# Swapping side chains on a minibinder for an Hsp90 activator-like domain

The target is an Actinomycetes protein containing an Activator of Hsp90 ATPase homologue 1/2-like C-terminal domain. The site takes in its strand residues Asp71 to Thr74, Phe77, Ser78, Thr100 and Pro103 to Gly105, along with helical Pro26 and Asp27 and loop residues His25, Arg75, Pro76, Gly106 and Asp107. We show the sequence with that site in mind, beside a 69-residue helical minibinder.

Target sequence: MTNAEQPHATHANGDYQKTIRVQAHPDKLFDALTTPSGLTAWWTDATGSGDTGGELRFSFDPPEPCVMHVDQATRPFSVQWTVTSCDFLPDWVDTHPTFTITPVGGDASELQFRHHGLTPELECIEQCTRGWDHFLESLRQYVEVGRGMPRGSSADKARRIRESS

Starting binder: SLEEELKELIKKAKTMTPEQIEAALQARYEQVEKLFKENKDDENAYPKQREYYKLLFEILKILQEKLQQ

Predicted structure:
């Protein structure tokens, strides 16, 4: 059963985007998006710096990293990356995953995610849409209850099996 | 009032450097957080808290526009 305040992902006139309600303080959500340990906990193995001007390196299958420049990380409101290298997903190069955090009172936040440049014309669109749907839920679970569903987790493996059948 | 101070900052931010805006935004975020810390479980305070966050978000938008130049 979905949260009544969480809309479905859309691609209307362009970029993948999704807005979700997160029962966590905005600073906790921001930390999950800007620290390698947080990123590793909900998405995939991450190294580098999530501060403005830094570089993040994400390990996927295959093992070549997806490299991102951190264009902006303004606590607690905003994180934007530019994908500078991503050999296994070349469609991602020069696109911008963008996270906007709106405090809504108490220990609650609204997360608006938009991947500027991730559009229906790209070859990866089905895979990337399903991936973001899963990992944004992983992010929500990580910050709310301390356990995500990162790459290689039981939940991620089960999802991949369902999607391949 | 904090509301009046935030509205004045929105006006001033248009002529500030990005570094100045970010520092001011961080200070005001901390101020808003402290103001509502004692009321974090009081849902009656949430509408006013949201009003302050909307003003902080206006300052963030100005910062973002300047960073994109």
């Amino acid at each position: 059963m979905t949260n009544a305040e969480q809309p479905h992902a859309t691609h209307a006139n362009g970029d993948y985007q999704k807005t979700i309600r997160v029962q966590a303080h905005p600073d906790k959500l921001f930390d999950a998006l800007t620290t390698p340990s947080g990123l590793t906990a909900w998405w995939t193995d991450a190294t580098g710096s999530g501060d403005t001007g830094g570089e993040l390196r994400f390990s996927f299958d295959p093992p070549e990293p997806c490299v991102m420049h951190v264009d902006q990380a303004t606590r607690p409101f905003s994180v934007q990356w530019t994908v500078t290298s991503c050999d296994f997903l070349p469609d991602w190069v020069d696109t911008h995953p963008t996270f906007t955090i709106t405090p809504v009172g108490g220990d609650a936040s609204e997360l608006q995610f938009r991947h500027h440049g991730l559009t229906p014309e790209l070859e990866c669109i089905e895979q990337c849409t399903r991936g973001w749907d899963h990992f944004l839920e992983s992010l929500r679970q990580y910050v709310e209850v301390g356990r995500g569903m990162p790459r290689g987790s039981s939940a991620d493996k089960a999802r991949r099996i369902r999607e391949s059948s | 009032s904090l509301e009046e101070e935030l509205k004045e900052l929105i006006k001033k931010a248009k002529t500030m450097t990005p570094e100045q805006i970010e520092a001011a935004l961080q200070a005001r975020y901390e101020q808003v957080e402290k103001l509502f810390k004692e009321n974090k479980d009081d849902e009656n305070a949430y509408p006013k808290q949201r009003e302050y966050y909307k003003l902080l978000f206006e300052i963030l938008k100005i910062l973002q526009e300047k960073l994109q130049q």

Every structure and outcome here is a computational prediction, and none has been measured. Each round makes one swap in the running best, which is initially the starting binder.

1. Should p.Gln64Met count as a downgrade from the running best? Yes, a predicted downgrade. The binder's Gln64, on helix 3, hydrogen-bonds to the target's Ser78. Methionine has similar reach but no amide, which may be the trouble. The variant yields no reliable binding arrangement, so its contacts are unknown.

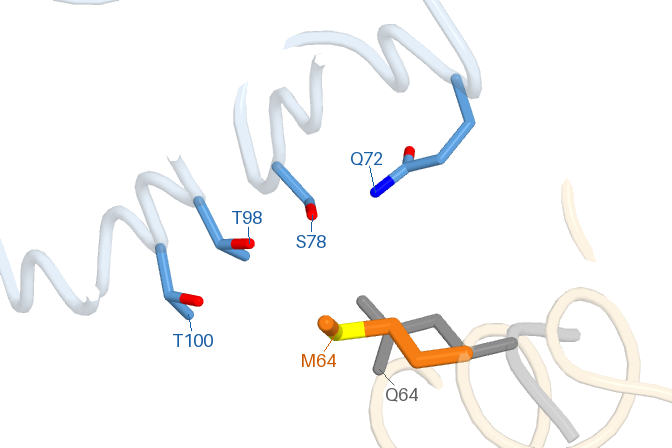
A close-up of p.Gln64Met with the old side chain in gray, the new one in orange, and target residues including Gln72 and Ser78 in blue. These views use one predicted model apiece and draw its polar contacts as dashes; only those that persist from model to model count as bonds in the text.

2. Does p.Leu25Val improve binding to the target? No, the prediction is a large regression. Leu25, on the binder's helix 2, rests against the target's Phe77. Valine is shorter and less comfortable in a helix, and either could matter, but the modelled complex is too uncertain to say.

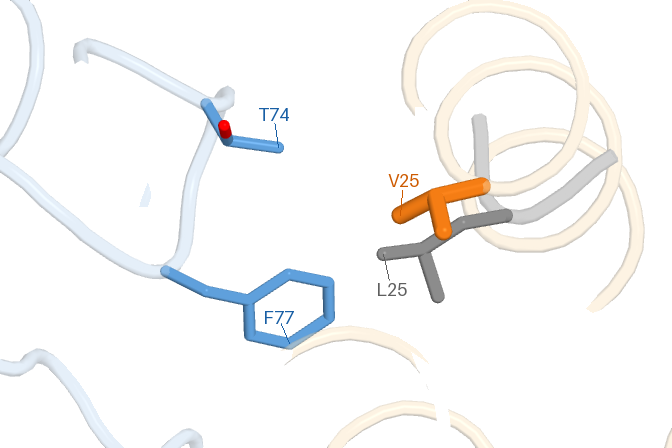
The p.Leu25Val swap with the target's Thr74 and Phe77.

3. Is p.Gln49Glu an upgrade? No, a computed downgrade. On helix 3, Gln49 grazes the target's Gly105 and Gly106, while glutamate grazes only Gly106. The binder's Tyr53 gains contact with Gly105, but its Tyr46 leaves both glycines and its Lys40 loses a salt bridge to the target's Asp107. A negative charge may be unwelcome near this acidic loop.

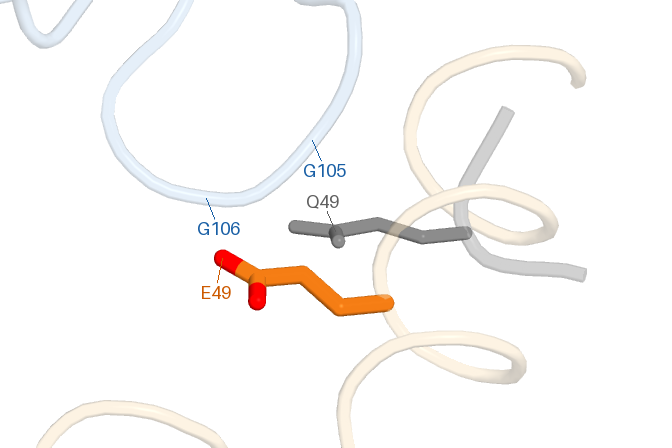
The p.Gln49Glu swap with the target's Gly105 and Gly106.

4. Would p.Gln64Trp be a step down from the running best? Yes, a large one in the prediction, with no trustworthy placement of the binder. Like methionine, tryptophan removes the amide that bonds to the target's Ser78, and its bulky rings may also be hard to accommodate.

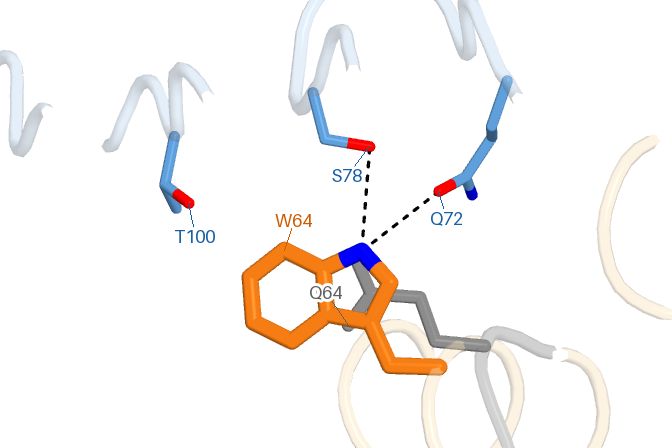
The p.Gln64Trp swap with the target's Gln72, Ser78 and Thr100.

5. Does the p.Gln26Glu variant bind better? No, predicted binding is about the same. At this helix 2 position, both side chains lie against the target's Arg75 and hydrogen-bond to its backbone. The binder's Leu25 also picks up the target's Thr74. The new charge brings no salt bridge to the arginine, and Gln26 stays.

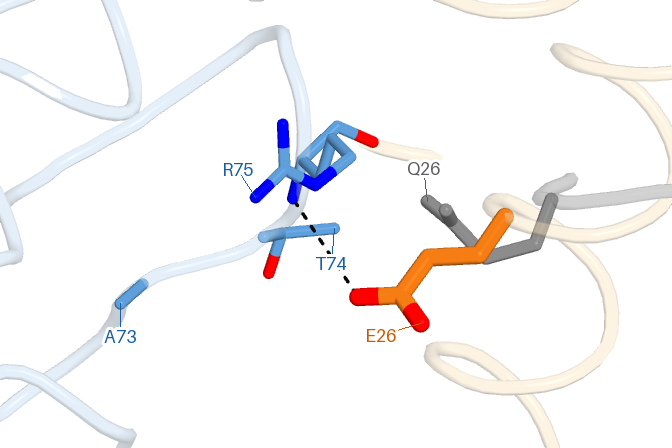
The p.Gln26Glu swap with the target's Ala73, Thr74 and Arg75.

6. Is p.Lys40Gly an upgrade? No, a large predicted downgrade. From a binder loop, Lys40 forms a salt bridge with the target's Asp107. Glycine removes the charge and makes the backbone more flexible. With no dependable model of the complex, we cannot separate those effects.

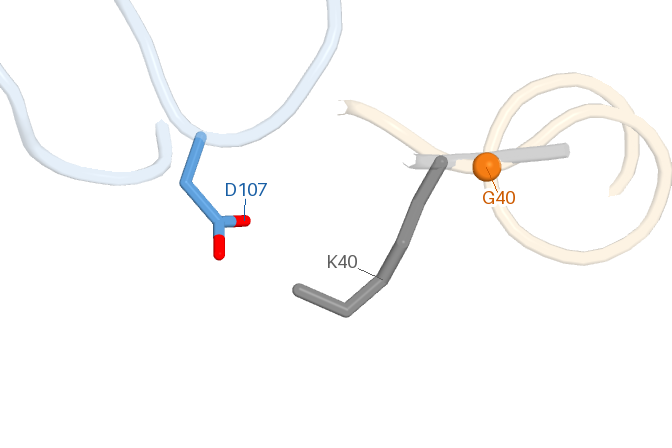
The p.Lys40Gly variant laid onto the earlier design's pose, with the target's Asp107.

7. Should we consider p.Arg50Tyr a downgrade? Yes, the computed drop is large, and the binder's position becomes uncertain. Arg50, on helix 3, lies against the target's Val104. A stiff aromatic ring may be unable to follow that surface as arginine's long, flexible chain does.

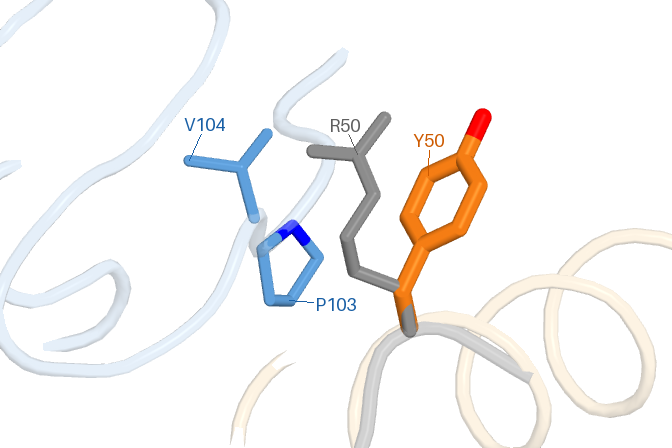
The p.Arg50Tyr variant laid onto the earlier design's pose, with the target's Pro103 and Val104.

8. Does p.Leu60Asn represent an improvement in binding? Yes, a predicted improvement, and it becomes the running best. Leu60, on helix 3, touches the target's Thr74, Phe77 and Ser78. Asparagine gives up Thr74, keeps Phe77 and hydrogen-bonds to Ser78, whose hydroxyl plausibly prefers a polar neighbor. Elsewhere, the binder's Tyr53 gains the target's Gly105, while the bridge from its Lys40 to Asp107 drops out of this model.

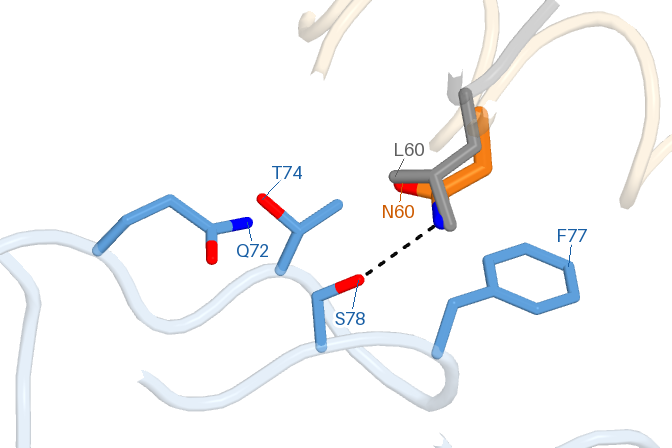
The p.Leu60Asn swap with the target's Gln72, Thr74, Phe77 and Ser78.

9. Is p.Leu67Met an upgrade? No, more of a sidegrade in the prediction. Near the end of helix 3, leucine and methionine both lean on the target's Gln72. Either nonpolar chain seems adequate, and Leu67 remains.

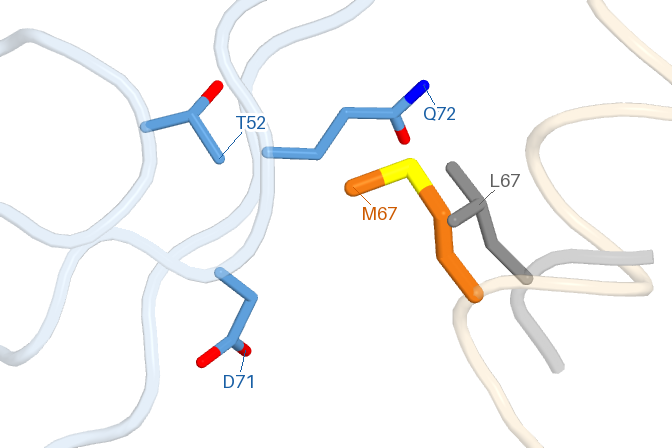
The p.Leu67Met swap with the target's Thr52, Asp71 and Gln72.

10. Does p.Glu33Gln rate as a downgrade? Yes, a large predicted one. Glu33, on helix 2, hydrogen-bonds to the target's His25 but also sits near the like-charged Asp27. Removing the charge might seem helpful, yet it leaves no credible complex. Perhaps the carboxylate's value as a partner for histidine outweighs the repulsion.

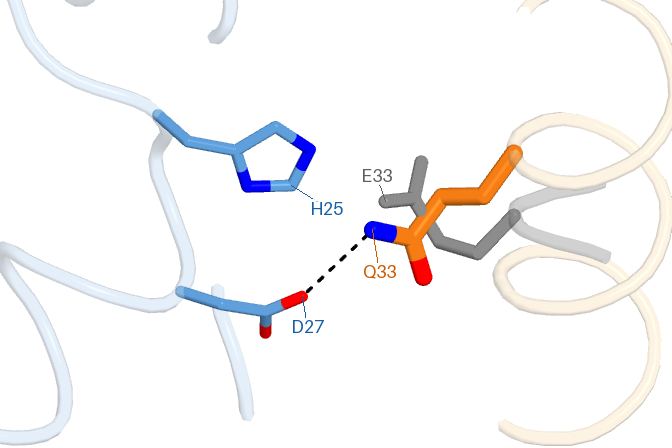
The p.Glu33Gln swap with the target's His25 and Asp27.

11. Does p.Leu63Ile improve binding? Yes, a large computed improvement, making it the running best with Asn60 retained. On helix 3, leucine only brushes the target's Thr74, and isoleucine brushes Thr74 and Gln72. The binder's Asn60 gains a hydrogen bond to Gln72. Meanwhile, its Leu25 leaves the target's Phe77, its Tyr53 leaves Gly105, and its Gln49 loses a bond to the Gly106 backbone. Isoleucine may help seat its polar neighbors, though these contacts do not fully explain so large a gain.

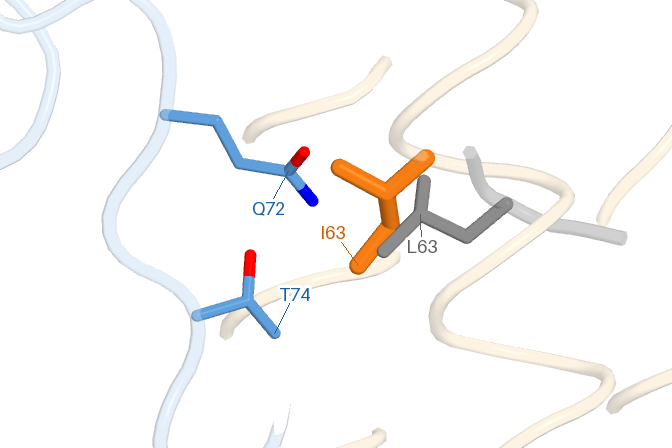
The p.Leu63Ile swap with the target's Gln72 and Thr74.

12. Is p.Glu22Ser an upgrade? No, a large downgrade in predicted binding. Glu22, on helix 2, lies along the target's Thr74 and hydrogen-bonds to it, whereas serine hardly reaches it. The binder's Asn60 also loses its bond to the target's Gln72. Its Leu25 and Gln49 regain their contacts with Phe77 and the Gly106 backbone, apparently too little to compensate.

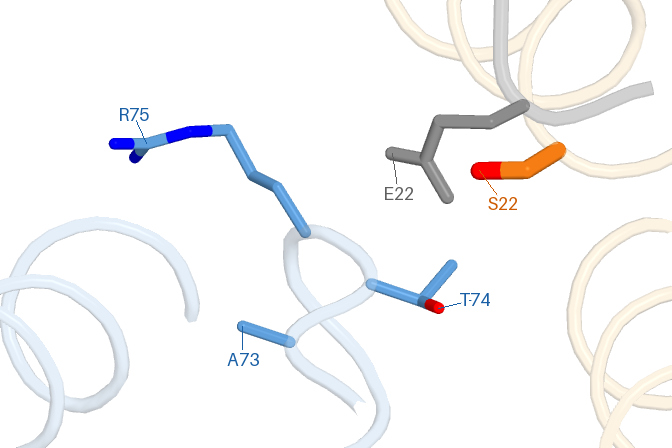
The p.Glu22Ser swap with the target's Ala73, Thr74 and Arg75.

13. With Asn60 and Ile63 in place, should p.Gln64Met be considered a downgrade? Yes, a predicted downgrade. The binder's Gln64 now hydrogen-bonds to the target's Gln72 and Ser78 while resting on Gln72. Methionine keeps the packing but loses the bonds, which suggests that the amide is what counts.

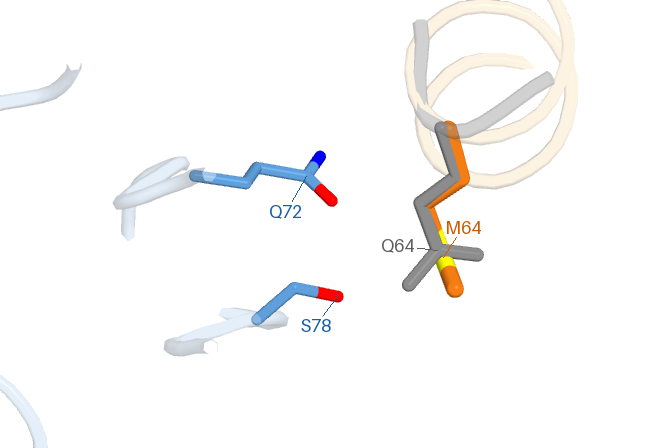
The p.Gln64Met swap with the target's Gln72 and Ser78.

14. Does the p.Leu56Met variant bind better? No, it is a large regression in the prediction. Both side chains reach from helix 3 to the target's Phe77. The binder's Leu25 returns to that ring, while its Glu22 loses the hydrogen bond to the target's Thr74. Leucine's branched shape may hold this region in better register, although the size of the drop is hard to read from the contacts.

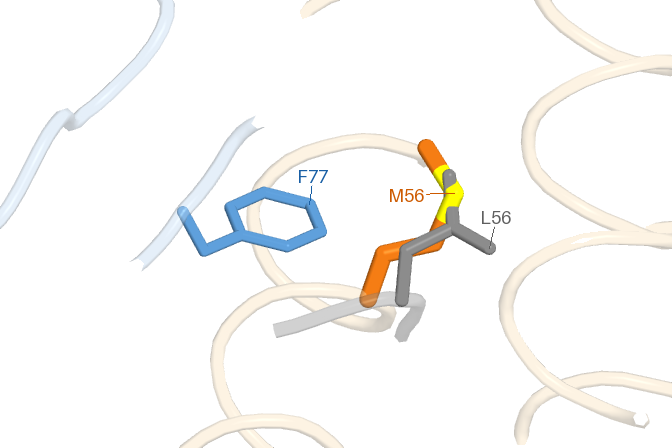
The p.Leu56Met swap with the target's Phe77.

15. Is p.Phe57Met an upgrade? No, a predicted sidegrade, so Phe57 stays. From helix 3, phenylalanine meets the target's Phe77 and Thr100. Methionine keeps Phe77 and trades Thr100 for Thr102, and the binder's Leu25 also touches Phe77. Nonpolar bulk seems to matter more here than an aromatic ring.

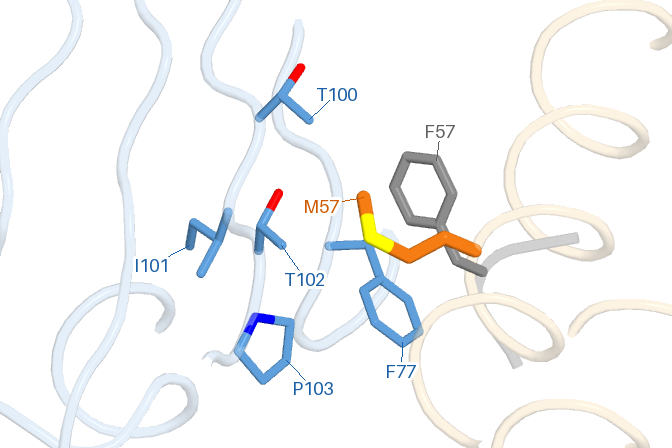
The p.Phe57Met swap with the target's Phe77 and Thr100 to Pro103.

16. Would p.Asn39Lys be a step down? No, essentially a lateral move in computed binding. Neither residue makes lasting contact with the target from this binder loop, which fits the result. The binder's Glu22 loses its packing against the target's Thr74 at no evident cost, and Asn39 is kept.

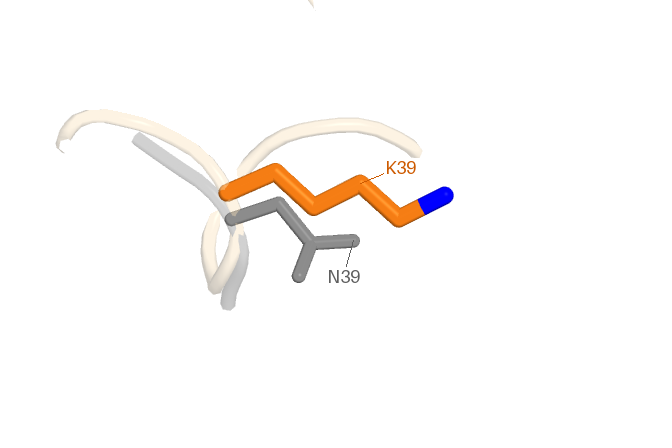
The p.Asn39Lys swap, with no target residue close enough to draw.

17. Does p.Pro47Ala represent an improvement in binding? No, a predicted regression. Neither side chain at this helix 3 position touches the target consistently, and the only contact change is the binder's Leu25 meeting the target's Phe77. That does not explain the loss, though proline may help shape the early part of the helix.

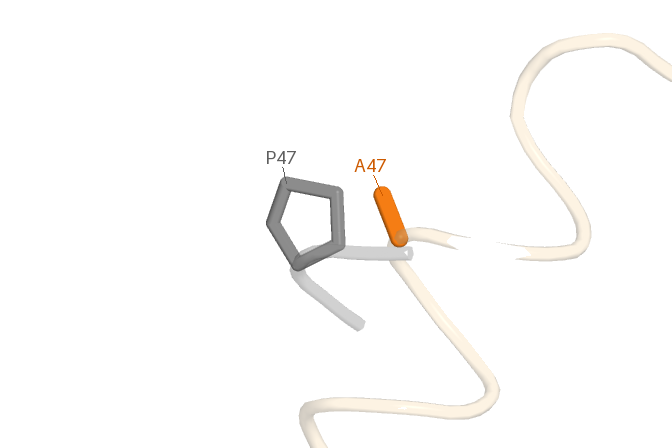
The p.Pro47Ala swap, with no target residue close enough to draw.

The best design overall is p.Leu60Asn + p.Leu63Ile. It is predicted to bind far better than the starting binder, and its interface is modelled with confidence.

Final binder: SLEEELKELIKKAKTMTPEQIEAALQARYEQVEKLFKENKDDENAYPKQREYYKLLFEINKIIQEKLQQ

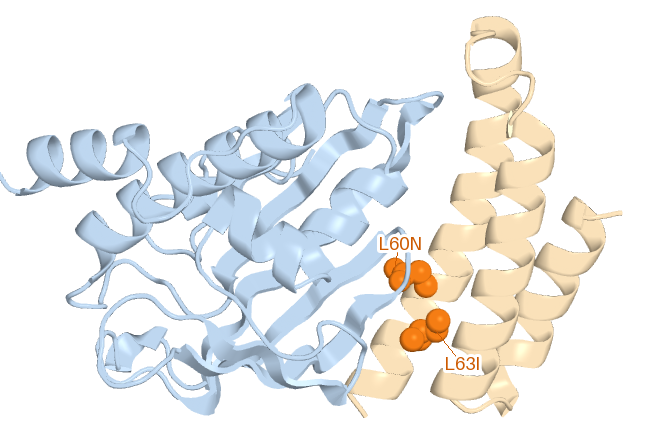
The whole final complex, with the target in pale blue, the binder in pale orange and the side chains that differ from the start as orange spheres.

So what does this target want? The predictions favor amides at binder positions 60 and 64, hydrogen-bonding to the target's Gln72 and Ser78, with isoleucine beside them at 63. Near the target's Phe77, they favor leucine at binder position 56 and either phenylalanine or methionine at 57. Leucine also beats valine at 25, although its contact with the ring comes and goes.

Around that center, the predictions favor the binder's Glu22 for the target's Thr74, Glu33 for His25, Arg50 for Val104, and Lys40 for Asp107, a salt bridge present in the final model. The binder's Tyr29, Tyr46 and Tyr53 also line the interface, at the target's Asp27, Gly105 and Pro103 respectively, but are untested. Binder positions 26, 39 and 67 tolerate the swaps tried.

The changes to avoid, by these predictions, are shortening the binder's side chains at 22, 25 or 40, neutralizing Glu33, adding an acid at 49, putting tyrosine at 50 or methionine at 56, and trading the amide at 64 for a hydrophobic group. They also favor keeping Pro47, even though it has no steady contact with the target.